# An antibody Fv against a Penaeus homeobox protein

The target is the putative homeobox protein PKNOX2-like from Penaeus, possibly a single domain of it.

Target sequence (residues carry no prefix): MNASLSASDSRRRTHQHPREAIEVLTAWLTEHRDHPYPDDDQKASLVRRTGLSTQQVGHWFTNARRRLLPKLRADLTKE

Starting Fv (heavy chain H: and light chain L:, each numbered sequentially): VH: QVQLTESGPGLVAPSQSLSITCTVSGFSLTLSMIHWVRQPPGKGLEWLVVIYMSGSAIYNSALKSRLSISKDNSKSQVFLKMNSLQTDDTAMYYCARGFDMQYWGQGTTLTVSS VL: DIELTQSPATLSVTPGDSVSLSCRASQSVSKVLHWYQQKSHESPRLLIKYASTLESGIPSRFSGSGSGTDFTLSINSVETEDFGMYFCQQSLDLLYTFGGGTKLEIK

Modelled complex:
């Protein structure tokens, strides 16, 4: 473990504003609504793009599949 | 029946501005992100910009000073503006839907010439 | 920006041949690398996402492999409708980039 691994690396990640992170995750969920479970590689990409931790991305999807996905599916069936 | 259709002026003089429109149907702009991608004649694809559901955008860093993107959700239209056109901006311009860019329009040709 | 270099620039083959197209990234993109096909006078078409996942409706003769910086698109037994341009694209970064393309043409 190198000395620069710590909080300084975490704090200097290109973390987007919470709005941008949510937009990325929501876009992914919408497009993968038929199988709304990112695999390990897909989750790693979402982690890098959002600046969130793996746990935060996983938690977001757990909640979004329950709370957001039904609304998305309802809106999409109007089309 | 996701569809995207680009429209624009076709021919524009150097130093002028481009304004092109992507009109979408079969989905809502409040639920999808839209990209613009261009392709010069006989060359490869160049990603230009993405606009998110909220209207915020991320631009190609080399072109950021000349590009702006906006949309009108109620009209199902996305607008791309490019300033200070030069002849090497001549290309086919495409809009594409989504994180994975699964759906593309047919493109619209822009020629920048005197 | 993450640069993608495709090789060869042109690949001439006879229908029935099996071929591989290469894409190399200037830095690791993990598996966040996608492949598109573009036939003459058509828009690009997504073939493979995340290095190896075949898009719905794409024939099984297409496959993808790789991770990190080196990626391959393979076509088993090329058919006449497969001739055209092939592009790789990465979306690991917020700034998307495409490779320069490989032209697959009839020998």
């Amino acid at each position: 473990m190198n000395a620069s691994l710590s909080a300084s690396d975490s704090r200097r990640r290109t973390h987007q504003h919470p709005r941008e992170a949510i937009e990325v995750l929501t876009a992914w969920l919408t497009e993968h609504r038929d199988h709304p479970y990112p695999d390990d590689d897909q989750k790693a990409s979402l982690v890098r793009r959002t600046g969130l931790s793996t746990q935060q991305v996983g938690h977001w999807f757990t909640n979004a599949r329950r709370r957001l996905l039904p609304k998305l599916r309802a809106d999409l069936t109007k089309e | 029946q996701v569809q995207l259709t680009e429209s624009g002026p076709g021919l524009v003089a150097p130093s002028q501005s481009l304004s092109i429109t992507c009109t979408v149907s079969g989905f809502s702009l409040t639920l999808s992100m839209i990209h613009w991608v261009r392709q010069p004649p006989g060359k490869g694809l160049e990603w230009l910009v993405v606009i998110y559901m909220s209207g915020s955008a991320i631009y190609n860093s080399a072109l950021k000073s000349r590009l702006s993107i906006s949309k009108d959700n109620s009209k199902s239209q996305v607008f791309l503006k490019m300033n200070s056109l030069q002849t090497d901006d001549t290309a086919m311009y495409y809009c594409a839907r989504g994180f994975d860019m699964q759906y593309w329009g047919q493109g619209t040709t822009l020629t920048v010439s005197s | 920006d993450i640069e993608l270099t495709q090789s060869p620039a042109t690949l001439s083959v006879t229908p029935g041949d099996s071929v591989s197209l290469s894409c190399r990234a200037s830095q690791s993109v993990s598996k966040v690398l996608h492949w598109y096909q573009q036939k003459s006078h058509e828009s690009p078409r997504l073939l493979i996402k995340y290095a190896s996942t075949l898009e719905s409706g794409i024939p099984s003769r297409f496959s993808g492999s790789g991770s990190g910086t080196d990626f391959t698109l393979s076509i088993n037994s090329v058919e006449t409708e497969d001739f055209g341009m092939y592009f790789c694209q990465q979306s690991l970064d917020l700034l998307y980039t495409f490779g320069g393309g490989t032209k697959l043409e009839i020998k």

All structures and changes in binding described here are computed predictions, not experimental observations.

## CDR-H2, CDR-L3 and their charged partners

The first mutant combines H:Ser54 to Ala, L:Ser91 to Asp and L:Leu92 to Asn. In the starting design, H:Ser54 hydrogen-bonds to Glu23, L:Ser91 makes a backbone hydrogen bond to Arg49, and L:Leu92 rests against Arg48. Binding is predicted to stay about the same, so the start remains the incumbent, or best design so far. All three partners are retained, and L:Asp91 adds a salt bridge to Arg49. Its benefit may be offset by the cost of stripping water from the charges, or by the other replacements.

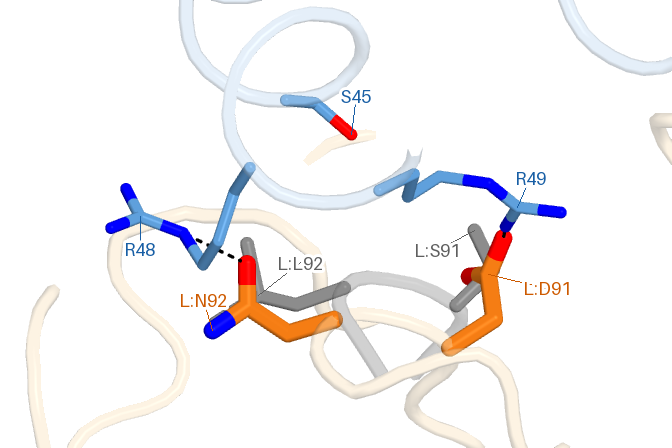
L:Leu92 to Asn and L:Ser91 to Asp beside Ser45, Arg48 and Arg49, with old side chains gray, new ones orange and target residues blue. Each close-up shows one of several predicted models, with close polar atoms joined by dashes; only those that persist from model to model count as bonds in the text.

H:Ser54 to Met, made alone, exchanges the serine bonded to Glu23 for a long, flexible side chain. This mutant is expected to be a much stronger binder and becomes the incumbent. The methionine lies against Glu23 with a backbone hydrogen bond to it, H:Met53 gains a similar bond, H:Tyr52 reaches Ala27, and H:Leu31 meets Asp75. Glutamate has a nonpolar stem beneath its charged tip, and covering that stem probably suits this site.

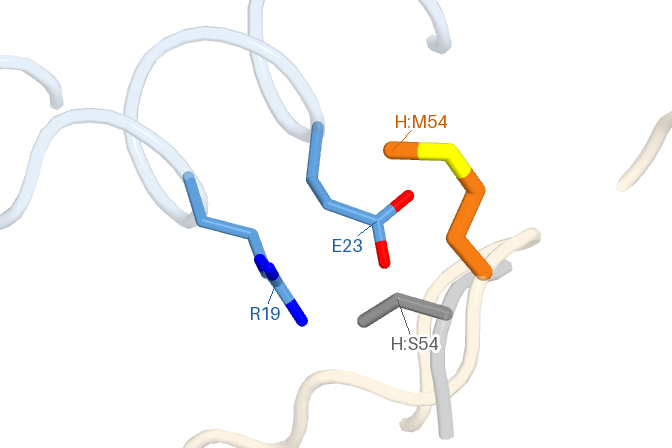
H:Ser54 to Met with Arg19 and Glu23.

H:Tyr52 to Ser removes a CDR-H2 ring that covers Glu23, Val24 and Ala27. The result is far inferior by the score. No reliable arrangement of the complex emerges, so new contacts cannot be described, but serine is probably too small to cover this patch of helix.

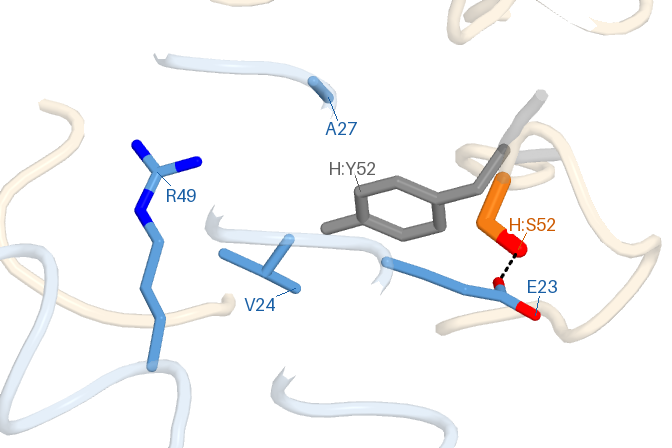
H:Tyr52 to Ser with Glu23, Val24, Ala27 and Arg49.

Another mutant pairs H:Met53 to Pro with H:Gly98 to Asn. The methionine touches Thr26 and Ala27 and has its backbone bond to Glu23, while the CDR-H3 glycine only grazes Glu31. The pair is predicted to diminish binding sharply. H:Asn98 now meets Glu31, but the proline keeps only Ala27, and H:Gly55 loses a backbone bond to Glu23. Proline's rigidity may distort CDR-H2, although losing a flexible glycine could also contribute.

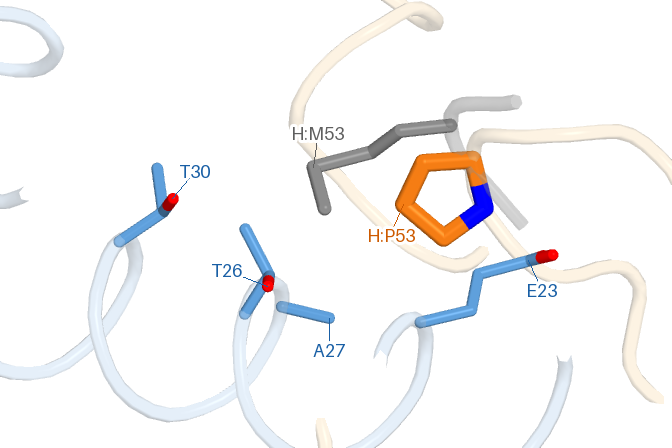
H:Met53 to Pro with Glu23, Thr26, Ala27 and Thr30.

H:Tyr52 to Asn puts a small amide in place of the ring over Glu23, Val24 and Ala27. A much weaker binder is expected. The model again cannot place the Fv with confidence, which suggests that a polar group is no substitute for the ring's broad surface.

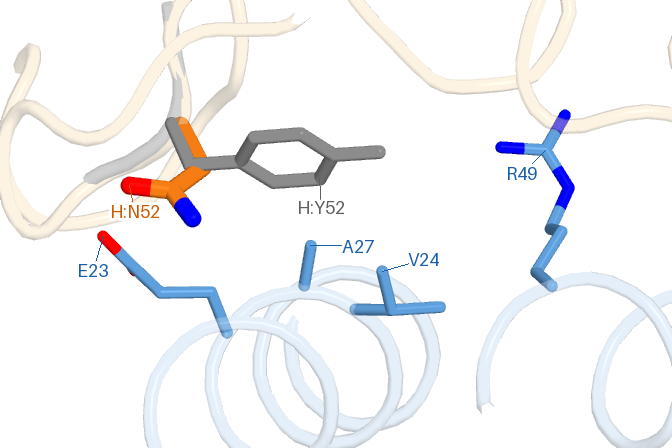
H:Tyr52 to Asn, overlaid on the incumbent's pose, with Glu23, Val24, Ala27 and Arg49.

## The rim and the center of the site

In CDR-H1, H:Ser28 to Phe alters a residue with a backbone hydrogen bond to the terminal Glu79. This mutant is inferior by the score. The ring settles against Leu76 and Glu79, but the hydrogen bond disappears, as do the contacts of H:Tyr52 with Ala27 and H:Met53 with Glu23. Bulk at the rim may nudge CDR-H2 out of position.

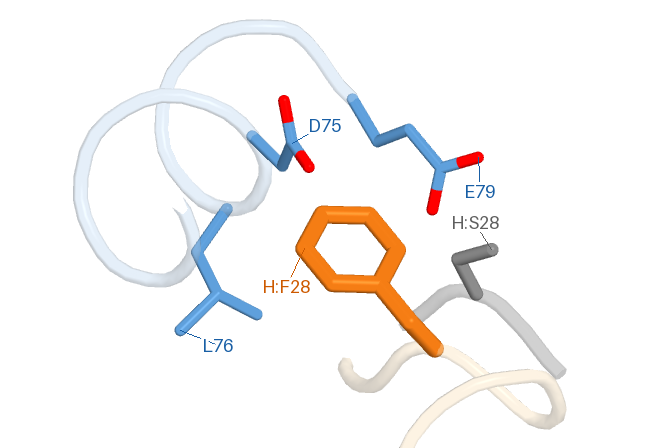
H:Ser28 to Phe with Asp75, Leu76 and Glu79.

H:Tyr52 to Trp enlarges the aromatic group lying on Glu23, Val24 and Ala27. It is predicted to diminish binding greatly. Tryptophan keeps Glu23 and Val24 but misses Ala27, and both H:Gly55 and H:Ser56 lose backbone bonds to Glu23. Taken with serine and asparagine, this implies a need for a ring of a particular size and shape.

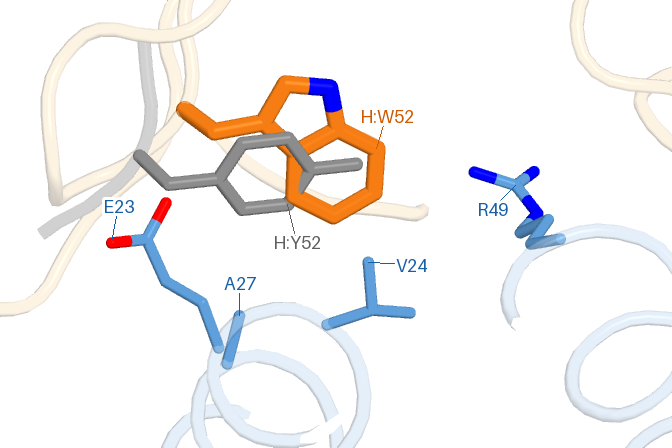
H:Tyr52 to Trp with Glu23, Val24, Ala27 and Arg49.

L:Leu92 to Lys introduces a positive charge where leucine nestles against Ser45 and Arg48, with a backbone bond to Ser45. By the score, the mutant is markedly inferior. Lysine hardly reaches Arg48, the Fv shifts, and CDR-H1 loses its contacts with Asp75, Leu76 and Glu79. Repulsion from the arginine and lost nonpolar packing are the likely causes.

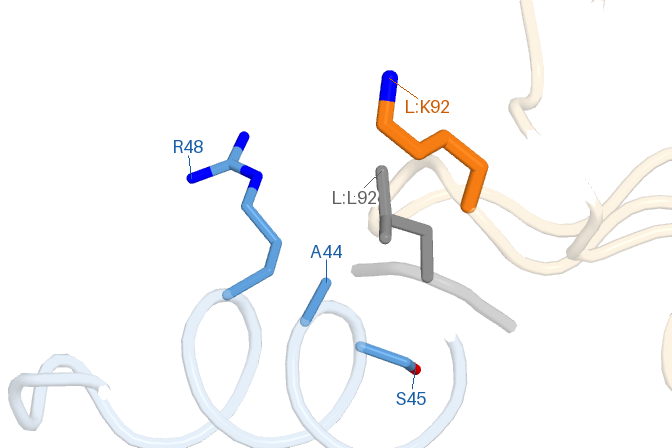
L:Leu92 to Lys with Ala44, Ser45 and Arg48.

H:Met53 to Pro, H:Met54 to Ser and H:Phe99 to Tyr come together next. The methionines span Glu23, Thr26 and Ala27, while the CDR-H3 phenylalanine sits among Val24, Ala27, Trp28 and Arg49, with a backbone bond to Glu31. This mutant is expected to be a far weaker binder, and its docking is uncertain. Because it undoes the favorable H:Met54 and repeats the suspect proline, it says little about tyrosine at H:99.

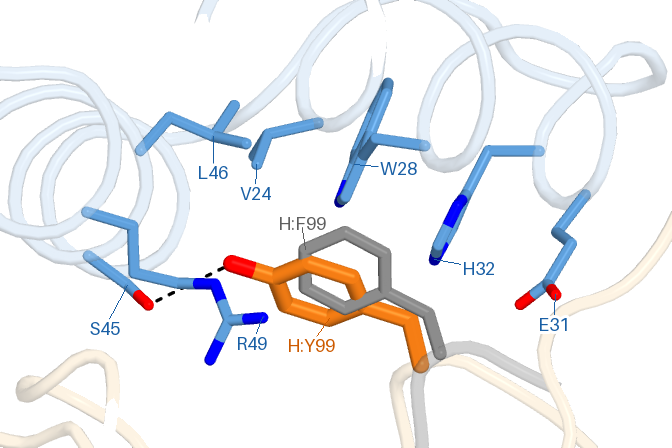
H:Phe99 to Tyr amid Val24, Trp28, Glu31, His32, Ser45, Leu46 and Arg49.

## Along the Glu23 and Arg49 helices

H:Ser56 to Leu accompanies L:Ser91 to Ala. The heavy-chain serine touches Glu23 and bonds to it through both side chain and backbone; the light-chain serine has backbone bonds to Ser45 and Arg49. The combination is predicted to boost binding, and both replacements enter the incumbent. H:Leu56 gives up the side-chain bond but extends its packing to Glu20, while L:Ala91 preserves both backbone bonds. Wider coverage of the glutamate stems is a plausible reason, though neither replacement is tested alone.

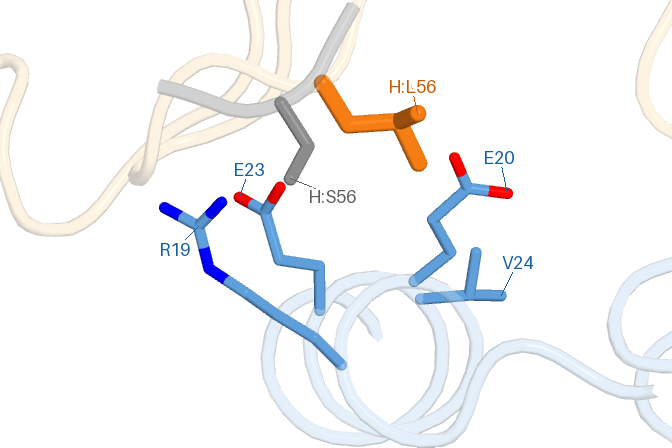
H:Ser56 to Leu with Arg19, Glu20, Glu23 and Val24.

The following mutant carries H:Tyr52 to His, L:Val32 to Phe and L:Tyr96 to Phe. H:Tyr52 covers its usual helical patch, L:Val32 touches Ser45, and L:Tyr96 hydrogen-bonds to Arg49. It proves far inferior by the score and yields no dependable model of the complex. A smaller ring at H:52, crowding at L:32 and the missing hydroxyl at L:96 could each be responsible.

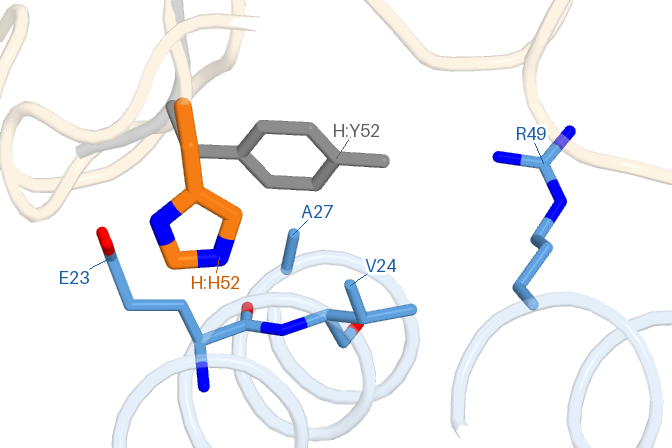
H:Tyr52 to His, overlaid on the incumbent's pose, with Glu23, Val24, Ala27 and Arg49.

H:Ser28 to Met and L:Tyr50 to Phe alter a serine that now only brushes Glu79 and a CDR-L2 tyrosine resting on Gln42. Predicted binding is essentially unchanged, and the incumbent stays. Methionine leans on Glu79, and phenylalanine touches Asp41 as well as Gln42. The tyrosine's hydroxyl appears dispensable, and the extra contacts may be too exposed to matter.

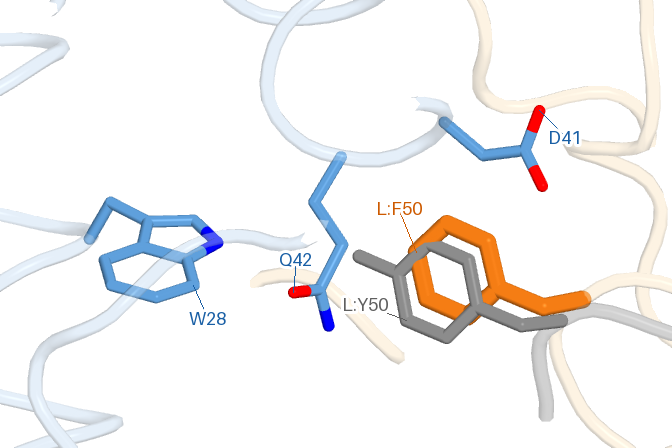
L:Tyr50 to Phe with Trp28, Asp41 and Gln42.

L:Leu94 to Tyr changes a CDR-L3 residue that packs against Arg49. The mutant is about level by the score and is not carried forward. Tyrosine keeps that contact, and new hydrogen bonds link H:Tyr52 to Arg49 and L:Gln27 to Arg48. The contacts do not explain why these bring no gain.

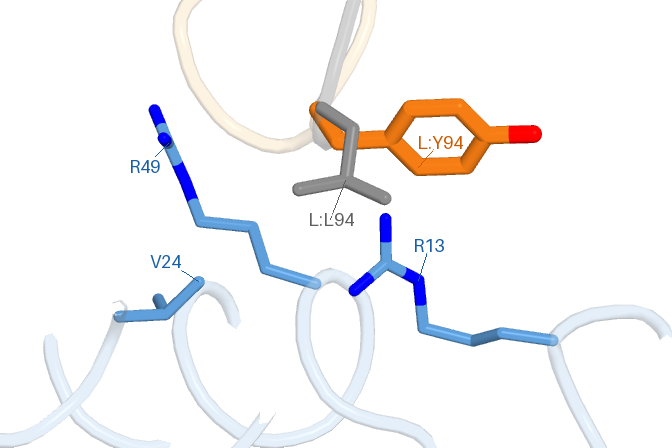
L:Leu94 to Tyr with Arg13, Val24 and Arg49.

L:Val32 to Glu and L:Leu92 to Phe both replace residues touching Ser45; the leucine also has a backbone bond to it and lies on Arg48. Together they are predicted to diminish binding severely. The glutamate bonds to Ser45 and forms a salt bridge with Arg48, and the phenylalanine also engages Arg48. However, L:91 and L:92 lose their backbone bonds to Ser45, and L:Ser30 loses its bond to Asp41. An added negative charge near Asp41 may unsettle the light chain.

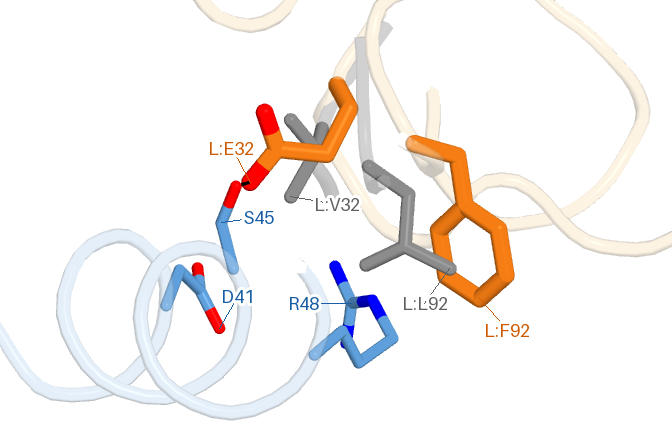
L:Leu92 to Phe and L:Val32 to Glu with Asp41, Ser45 and Arg48.

H:Met54 to Ser with H:Leu56 to Ser restores the starting residues where methionine covers Glu23 and leucine covers Glu20 and Glu23. The expectation is a much weaker binder. H:Ser54 regains its side-chain bond to Glu23, but H:Ser56 scarcely reaches Glu20, and neighboring residues lose Thr26 and Ala27 contacts. This supports the inference that these positions gain more from packing than from hydroxyl groups.

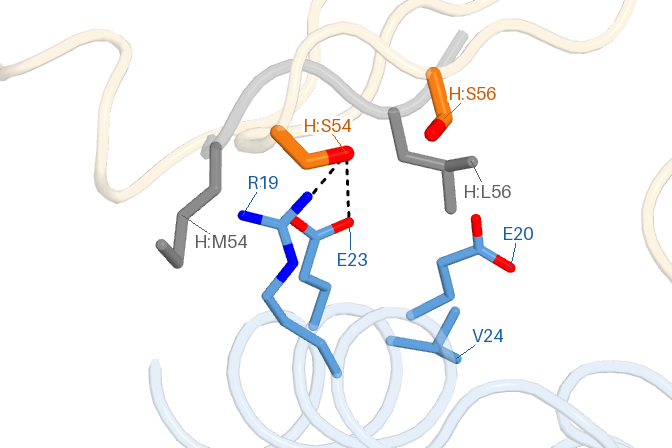
H:Leu56 to Ser and H:Met54 to Ser with Arg19, Glu20, Glu23 and Val24.

A further mutant joins H:Met53 to Leu, L:Leu92 to Phe and L:Leu94 to Ser. The old residues touch Thr26 and Ala27, Ser45 and Arg48, and Arg49, respectively. It is superior by the score and takes over as the incumbent. H:Leu53 packs on Ala27 and Thr30, while L:Phe92 spans Ala44, Ser45 and Arg48 and keeps the backbone bond to Ser45. L:Ser94 all but leaves Arg49, to which H:Tyr52 now hydrogen-bonds. Better nonpolar fit may explain the gain, though the credit cannot be divided. The result also points to L:Glu32 as the likelier liability in the earlier mutant with L:Phe92.

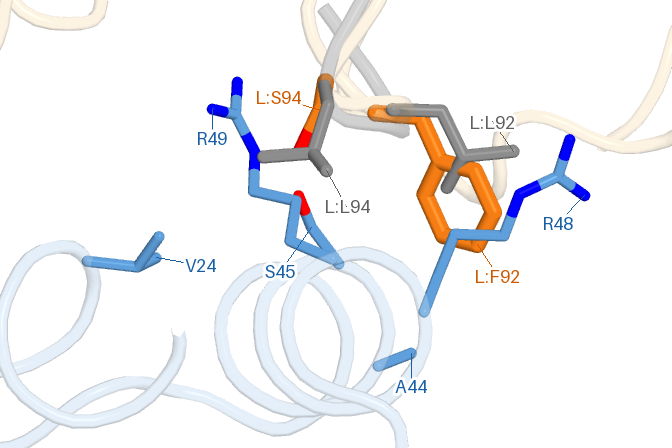
L:Leu92 to Phe and L:Leu94 to Ser with Val24, Ala44, Ser45, Arg48 and Arg49.

H:Met54 to Arg and H:Phe99 to Glu put charges in place of the methionine on Glu23 and the ring among Ala27, Trp28 and Arg49. No appreciable change in binding is predicted, so the incumbent is retained. Arginine keeps only the backbone bond to Glu23, while glutamate touches Glu31 and forms a salt bridge with Arg49. Favorable electrostatics may roughly repay the lost packing.

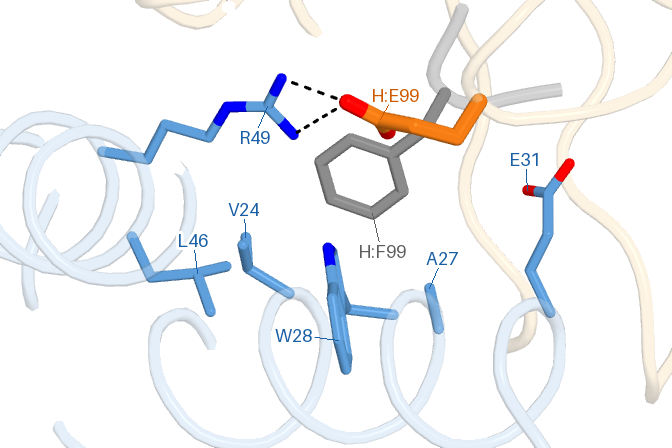
H:Phe99 to Glu with Val24, Ala27, Trp28, Glu31, Leu46 and Arg49.

## The interface as a whole

The best design carries H:Leu53, H:Met54, H:Leu56, L:Ala91, L:Phe92 and L:Ser94. Its interface is modelled with confidence, and it is expected to be a much stronger binder than the start.

Final Fv: VH: QVQLTESGPGLVAPSQSLSITCTVSGFSLTLSMIHWVRQPPGKGLEWLVVIYLMGLAIYNSALKSRLSISKDNSKSQVFLKMNSLQTDDTAMYYCARGFDMQYWGQGTTLTVSS VL: DIELTQSPATLSVTPGDSVSLSCRASQSVSKVLHWYQQKSHESPRLLIKYASTLESGIPSRFSGSGSGTDFTLSINSVETEDFGMYFCQQAFDSLYTFGGGTKLEIK

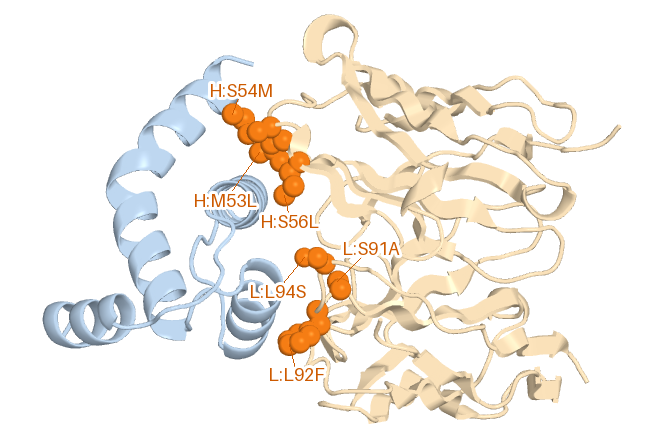
The final complex, with the target pale blue, the binder pale orange and side chains that differ from the start as orange spheres.

The predictions favor nonpolar coverage of two charged helices. On the first, CDR-H2 does best with tyrosine at H:52 over Glu23, Val24 and Ala27, and with aliphatic residues around it: leucine at H:53, methionine at H:54 and leucine at H:56. Between the helices, H:Phe99 packs on Trp28 and Arg49, although glutamate is tolerated there alongside H:Arg54.

On the second helix, the favored arrangement has alanine at L:91 and a hydrophobic residue at L:92, with backbone bonds to Ser45 and Arg49, supported by the bond from L:Tyr96 to Arg49. L:94 appears permissive.

The predictions argue against replacing H:Tyr52, returning H:54 and H:56 to serine, and placing phenylalanine at H:28 or lysine at L:92. Proline at H:53 and glutamate at L:32 are suspect, though seen only in combinations. None of the mutants whose replacements form a new salt bridge is predicted to bind more strongly than its incumbent.